Mutations in a helical minibinder against a GAF domain-containing protein

A cysteine, set in a helix between a tyrosine and an arginine, lies at the center of the site studied here on a GAF domain-containing protein from Oxalobacteraceae. The binder is a 92-residue minibinder that meets this site with two helices. All structures and all effects on binding come from computational prediction, and none is measured.

Target sequence: MNQNLMLSQSLYEMRPEEASILSSAIAARVPFSMFSVLAVDWEKHLVRRMFSTDVVNYPVGGEKKLMDTDWAAHAIGRGEVFFASTQQSMAAAFADYSLLSSLGLKFAMNVPIRQNGKTCITLNLLREMEEFTPYDGCEVLRVFGQWFSKLNSNQNQTT

Starting binder sequence: MKLSKEEEKEIKMRIFNIFNHEMNELFEIKFTIEELIQLFEKLKESAEESGSDDAEIYQEIIDILEIQLDIVENMLDMIIEIVRILFKGKEQ

Predicted complex (target, then binder):
Amino acid sequence: MNQNLMLSQSLYEMRPEEASILSSAIAARVPFSMFSVLAVDWEKHLVRRMFSTDVVNYPVGGEKKLMDTDWAAHAIGRGEVFFASTQQSMAAAFADYSLLSSLGLKFAMNVPIRQNGKTCITLNLLREMEEFTPYDGCEVLRVFGQWFSKLNSNQNQTT
Amino acid sequence: MKLSKEEEKEIKMRIFNIFNHEMNELFEIKFTIEELIQLFEKLKESAEESGSDDAEIYQEIIDILEIQLDIVENMLDMIIEIVRILFKGKEQ
Repeated sequence: MNQNLMLSQSLYEMRPEEASILSSAIAARVPFSMFSVLAVDWEKHLVRRMFSTDVVNYPVGGEKKLMDTDWAAHAIGRGEVFFASTQQSMAAAFADYSLLSSLGLKFAMNVPIRQNGKTCITLNLLREMEEFTPYDGCEVLRVFGQWFSKLNSNQNQTT
Repeated sequence: MKLSKEEEKEIKMRIFNIFNHEMNELFEIKFTIEELIQLFEKLKESAEESGSDDAEIYQEIIDILEIQLDIVENMLDMIIEIVRILFKGKEQ
């Protein structure tokens, strides 16, 4: 079965209400201070923010060119969960680190979601007090899977 | 052979990355099975409305797919448990 045929709803068409439900479901398992969803535009070589819990500092629609960074290689290139837990690693990974630092955000985890062998979105968590663990990454994936199953089931009911 | 703490951490992260890749693969398989179940449920409903005996055949396929789905869910649960055990000490 072609993996594109498996997914009846495009992740690029995620509605704000759907993303908000995902955010709440993740928060119940893996605490965060800030959550966002980035979509990868492979044609334009950029990421675009689809959802943010802090729309004042990180508005929806913000775009960033894909750069040759450790974050991009891990999350975008290899589809691996990316962790940053030191000032040095945060500053190296995030061009906007000074803003993140001013918000007290010290720890990051970026969980890539892949379709057909390519990262299509990343789920991005930041917080002040504890580093994220690989187990936290697994829990985010589990919650995403449950959310996506429910999303696809609801779409079929409404059509 | 005795590993340094740094070498142990590197090996544990490699193991996690392997399991993360496998979780992504199982995840996509899970959604394929769920879509197939939904499609066969539609075929079954159509057969029931037309009085066709094919409805029983579609139900038999759905039952098999539900077993397959349970197997995939168990594999995901086992990976998550292994990762939990492996990184338990990192929390302290």

The cysteine is target C138. In the starting model, binder helix 1 runs from target F83 and P134, past C138 and L141, to F148 and N156, while helix 2 covers P134, Y135, C138 and R142. Mutations always refer to the binder, and each candidate is built on and compared with the parent, the best design so far.

The first candidate is N17K+E28L+E35W. Binder N17 rests against target E80, while E28 only grazes target R114 to N116 and E35 grazes L5 and L7. The set is predicted to be harmless, with no clear gain, and is not kept. K17 adds a salt bridge to target E80 and W35 reaches N156, but such peripheral contacts may be too exposed to count for much.

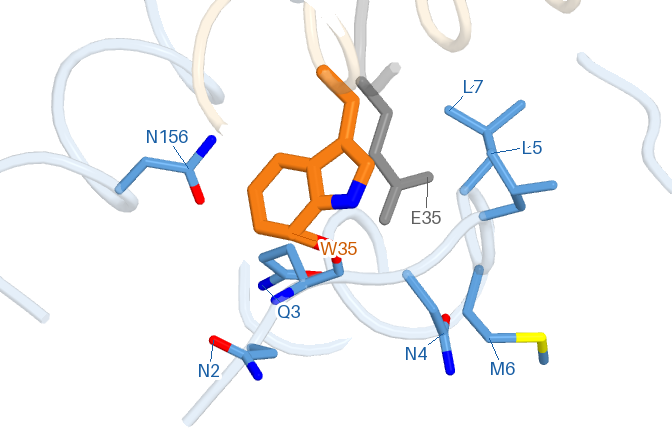
E35W near target L5, L7 and N156, with the old side chain in gray, the new one in orange and target residues in blue. These views use one predicted model apiece and draw its polar contacts as dashes; a bond that most other predictions lack is treated as absent in the text.

Next is N20Q+E35D+I80V. Binder N20 hydrogen-bonds to the backbone of target G79, E35 is marginal, and I80 lies on target Y135, C138 and R142. This combination is expected to enhance affinity and becomes the parent. The longer Q20 keeps the hydrogen bond and also packs on target V81, V80 retains Y135 and R142, and D35 has no stable partner. Binder F16 now reaches C138, and H21 engages the target's R78–G79 segment. The binder may sit more snugly, but no single mutation can be credited.

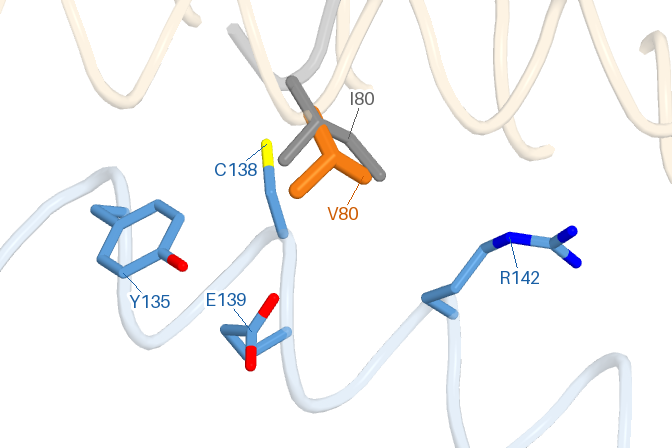
I80V beside target Y135, C138, E139 and R142.

F31Q replaces a binder ring that lies against target L7, F144, G145 and F148. The candidate comes out behind in the prediction. Q31 keeps only F148 and adds a hydrogen bond to target N152, which probably cannot repay the lost cover of a nonpolar patch.

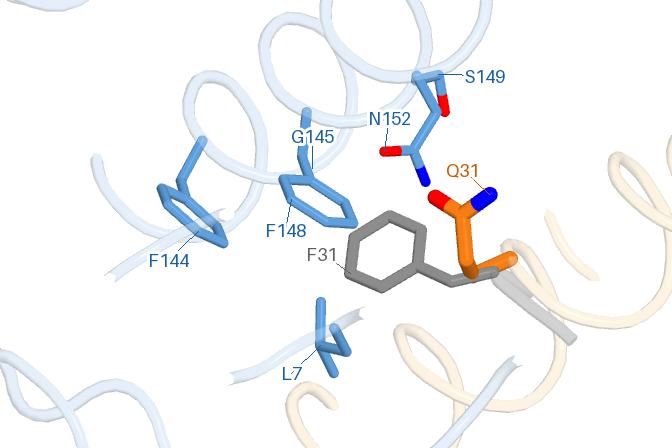
F31Q with target L7, F144, G145, F148 and N152.

In E41M+V80I+R84N, binder E41 has no lasting contact, V80 touches target Y135 and R142, and R84 lies on Y135. The mutations together are expected to reduce affinity. I80 and N84 keep the same partners and M41 finds none, but helix 1 loses contacts with target R114, R142 and F144. Asparagine may cover the tyrosine less well than a long arginine does, and it suits a helix poorly, although its effect is not isolated.

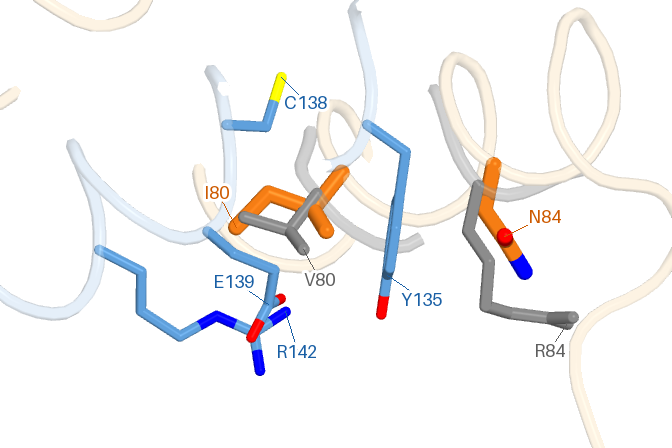
V80I and R84N near target Y135, C138 and R142.

Q20N+M78S+V80I restores two starting residues and changes binder M78, which does not engage the target. In the parent, Q20 contacts target G79 and V81, and V80 contacts Y135 and R142. Predicted affinity is about unchanged, and the parent stays. N20 bonds to the backbone of target V81, I80 regains C138, and new hydrogen bonds appear along helix 1 as other contacts lapse. Positions 20 and 80 thus seem to accept either residue, which leaves the source of the earlier gain uncertain.

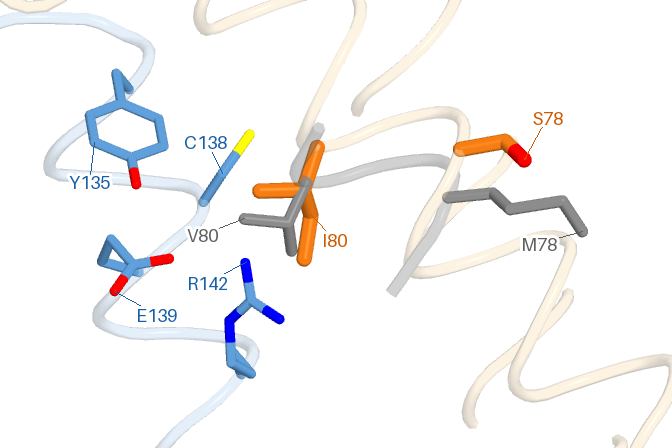
V80I and M78S, shown with target Y135, C138 and R142.

H21K+E28Q+V83W alters three contacting residues. Binder H21 meets target R78 and G79, E28 meets Q115 and the backbone of N116, and V83 sits on P134, Y135 and C138. The set is predicted to be very harmful. The model cannot place the binder with confidence, so new contacts cannot be assigned. A tryptophan too large for the valine's space is a plausible cause, as is a lysine brought near target R78.

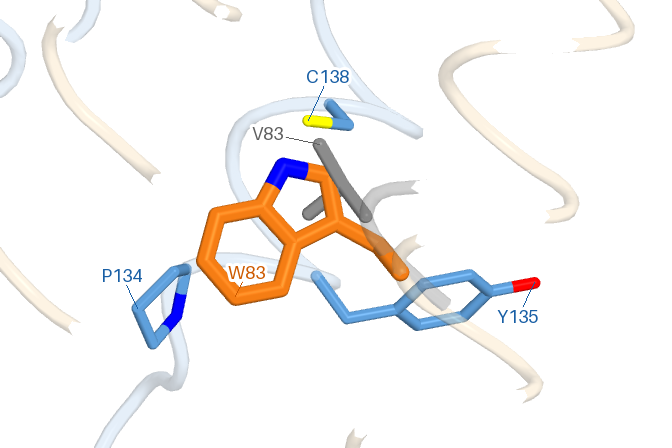
V83W at target P134, Y135 and C138.

K42R changes a binder residue with no persistent target contact. It is predicted to be harmless but brings no benefit, and is not adopted. R42 also finds no partner, as might be expected for a swap that keeps the charge outside the interface.

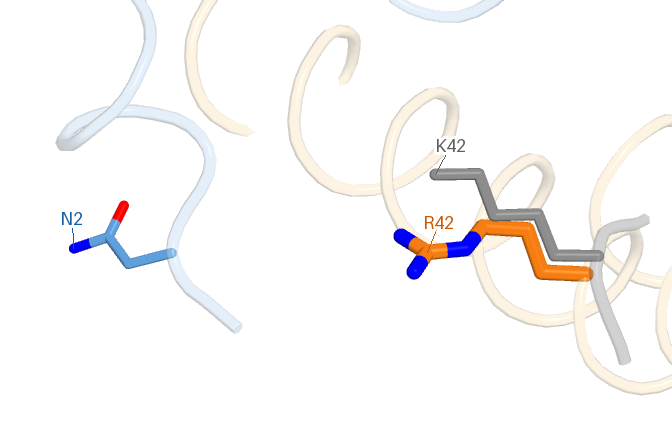
K42R with target N2.

The next candidate is E28P+F31Y+R84L. Binder E28 contacts target Q115 and N116, F31 covers the patch around F144, and R84 rests on Y135. It falls behind the parent in the prediction. P28 loses its contacts, Y31 keeps L7 and F148 but leaves F144 and G145, and L84 still touches Y135. Proline probably distorts helix 1, and the added hydroxyl may fit the nonpolar patch poorly, but these effects cannot be separated.

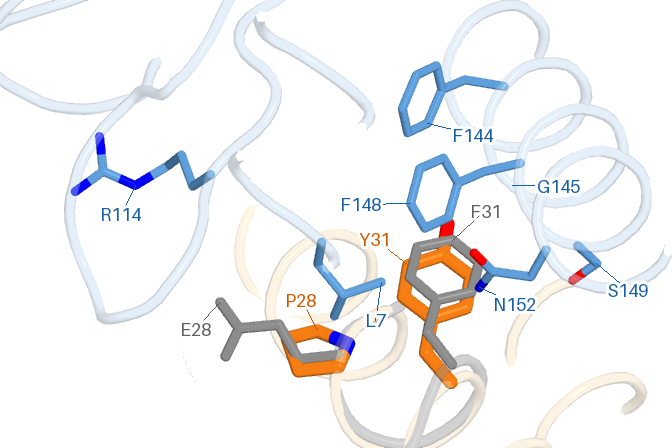
F31Y and E28P near target L7, R114, F144, G145 and F148.

F16H+E73M+V83A involves both helices. Binder F16 spans target V81, F83, P134 and C138, E73 forms a salt bridge with R142, and V83 sits on P134, Y135 and C138. A large reduction in affinity is expected. H16 keeps only P134, A83 loses P134, and M73 has no steady partner. Thinner nonpolar packing around the proline and the missing charge pair could both contribute.

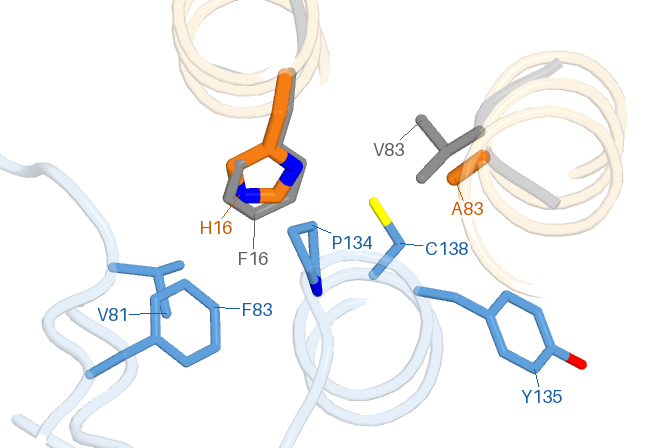
F16H and V83A around target V81, F83, P134, Y135 and C138.

M23W enlarges a binder residue that lies across target C138, L141 and R142. This single mutation comes out far behind in the prediction. W23 touches only L141, and binder H21, N24 and F27 each lose a contact. The rigid ring probably cannot follow the path of the flexible methionine and displaces helix 1.

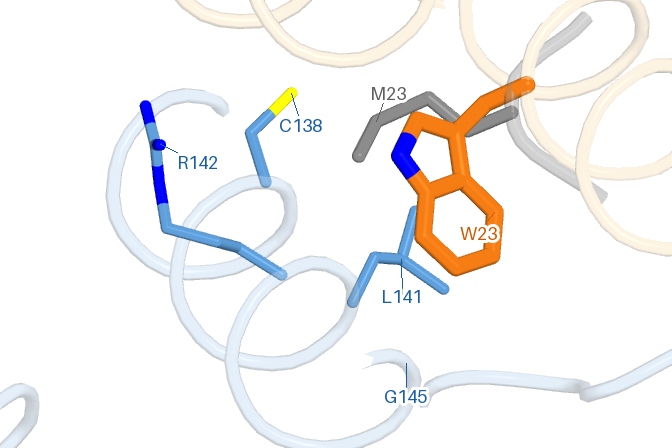
M23W facing target C138, L141 and R142.

M13I changes the binder methionine that rests on target F83 and P134. It is predicted to be harmful. I13 loses F83 and only brushes P134, which suggests that this position needs the reach of a long, unbranched side chain as well as nonpolar character.

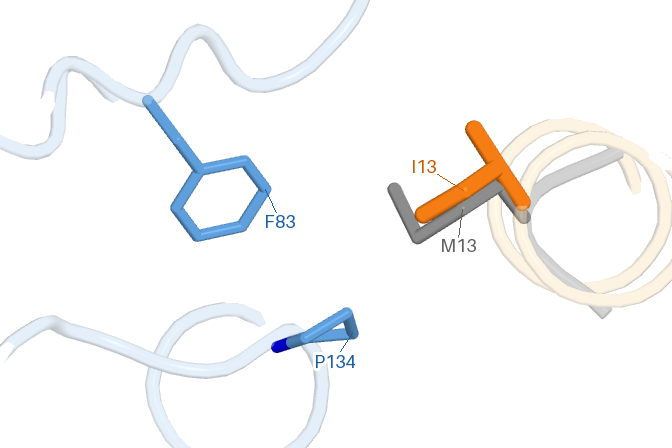
M13I beside target F83 and P134.

In Q38M+L76E+V80K, binder Q38 scarcely meets target S153, L76 lies against R142, and V80 against Y135 and R142. The candidate is expected to reduce affinity sharply. M38 reaches target N156, and E76 and K80 form salt bridges with R142 and E139, respectively, but K80 also approaches the like-charged target R29. That repulsion and the cost of partly burying two charges may outweigh the new pairs.

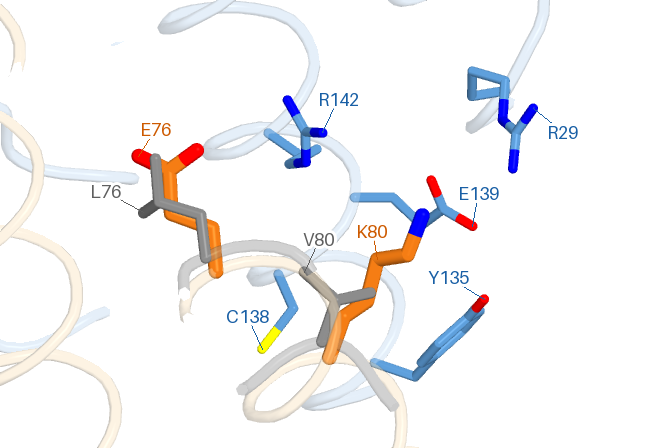
V80K and L76E with target R29, Y135, E139 and R142.

Q38N shortens the binder glutamine that grazes target S153. The prediction puts it level with the parent, which is retained. N38 lies against target N156 instead, an exchange at the rim that appears to matter little.

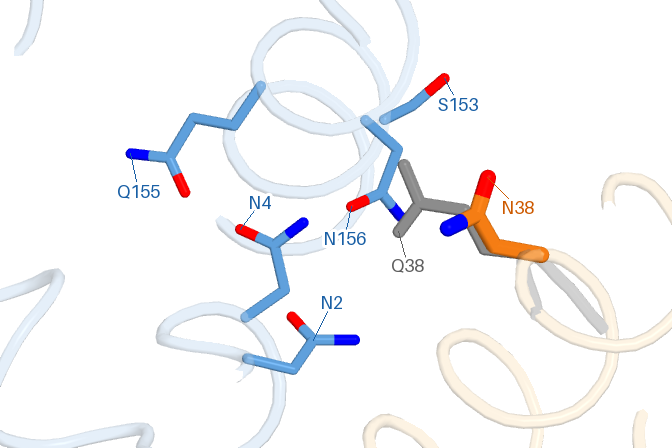
Q38N near target S153 and N156.

I57D puts a charge in place of a helix 2 isoleucine that makes no steady target contact. The mutation is predicted to be harmless and is not carried forward. D57 also stays clear of the target, which probably explains the tolerance, though this says little about the binder's own stability.

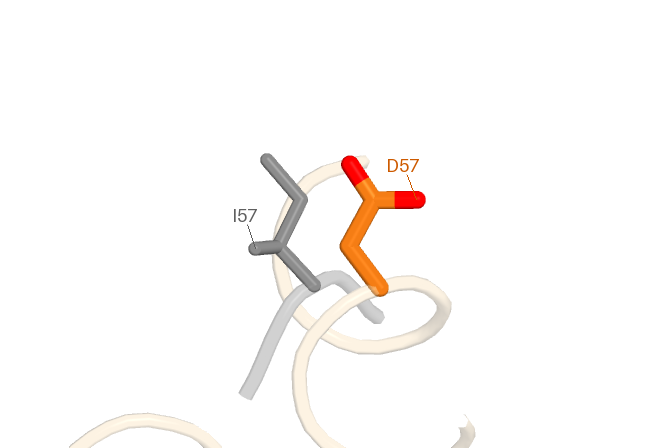
I57D, with no target residue close enough to be drawn.

E66K reverses the charge of another helix 2 residue without a regular partner. No real change in affinity is expected, and the parent stands. K66 likewise engages nothing, so the target seems indifferent to the charge here.

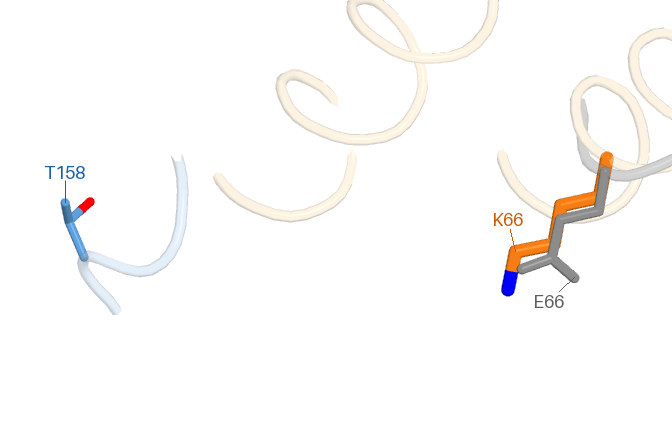
E66K with target T158.

M23Y+I37H+E41A combines a change at binder M23, on target C138, L141 and R142, with two at positions that lack stable contacts. It is predicted to be strongly harmful. Y23 retains only L141, H37 and A41 remain unengaged, and binder Q20 and H21 lose their hydrogen bonds to the backbone of target G79 and R78. The resemblance to M23W points to the ring at position 23 as the likely cause.

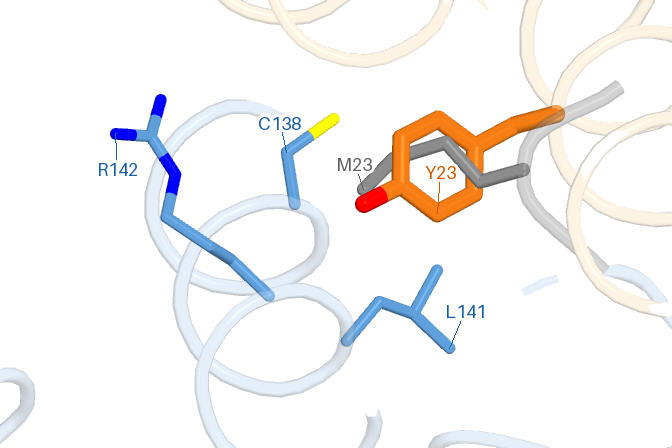
M23Y facing target C138, L141 and R142.

F27L trims a binder ring that lies on target L141, F144 and G145. The candidate comes out ahead in the prediction and becomes the parent. L27 touches only L141, binder K30 moves away from target G145 and the like-charged R142, and binder E73 loses a hydrogen bond to R142. The contacts alone do not explain the gain, though a smaller side chain may let the helices settle together with less crowding.

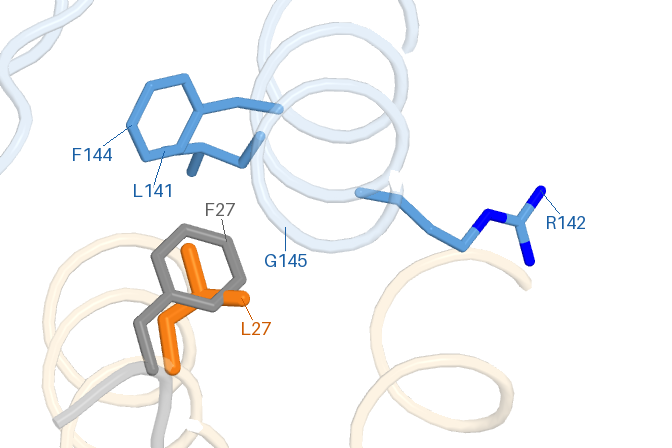
F27L beside target L141, F144 and G145.

The best design overall carries N20Q+F27L+E35D+I80V. It has a confidently modelled interface and comes out far ahead of the starting binder in the prediction.

Final binder sequence: MKLSKEEEKEIKMRIFNIFQHEMNELLEIKFTIEDLIQLFEKLKESAEESGSDDAEIYQEIIDILEIQLDIVENMLDMIVEIVRILFKGKEQ

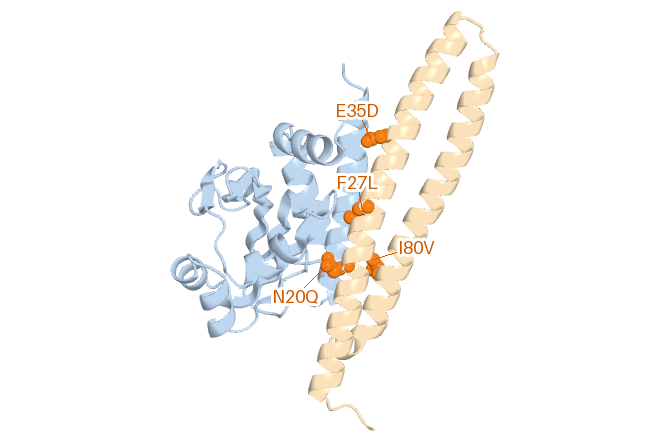
The whole final complex, with the target in pale blue, the binder in pale orange and the side chains that differ from the start as orange spheres.

The predictions favor nonpolar side chains of well-matched size along this target's helix. Single mutations give the clearest evidence: binder position 13 favors a long methionine on target F83 and P134, position 23 a flexible methionine over C138, L141 and R142, position 27 leucine over phenylalanine, and position 31 phenylalanine on F144, G145 and F148. Combined mutations suggest, less firmly, keeping F16 and V83 around target P134, valine or isoleucine at position 80, and R84 on Y135.

Polar residues border this core in the final model. Binder Q20, H21, N24 and E28 hydrogen-bond to the target backbone, E34 and D35 bond to target S149 and N152, and D77 pairs with R142. Binder positions 38, 42, 57 and 66 tolerate the changes tried but offer no predicted gain. The predictions argue against large rings at position 23 and a polar residue at 31, and, more tentatively, against tryptophan at 83, proline within helix 1 and new charges at 76 and 80, even when those charges form salt bridges.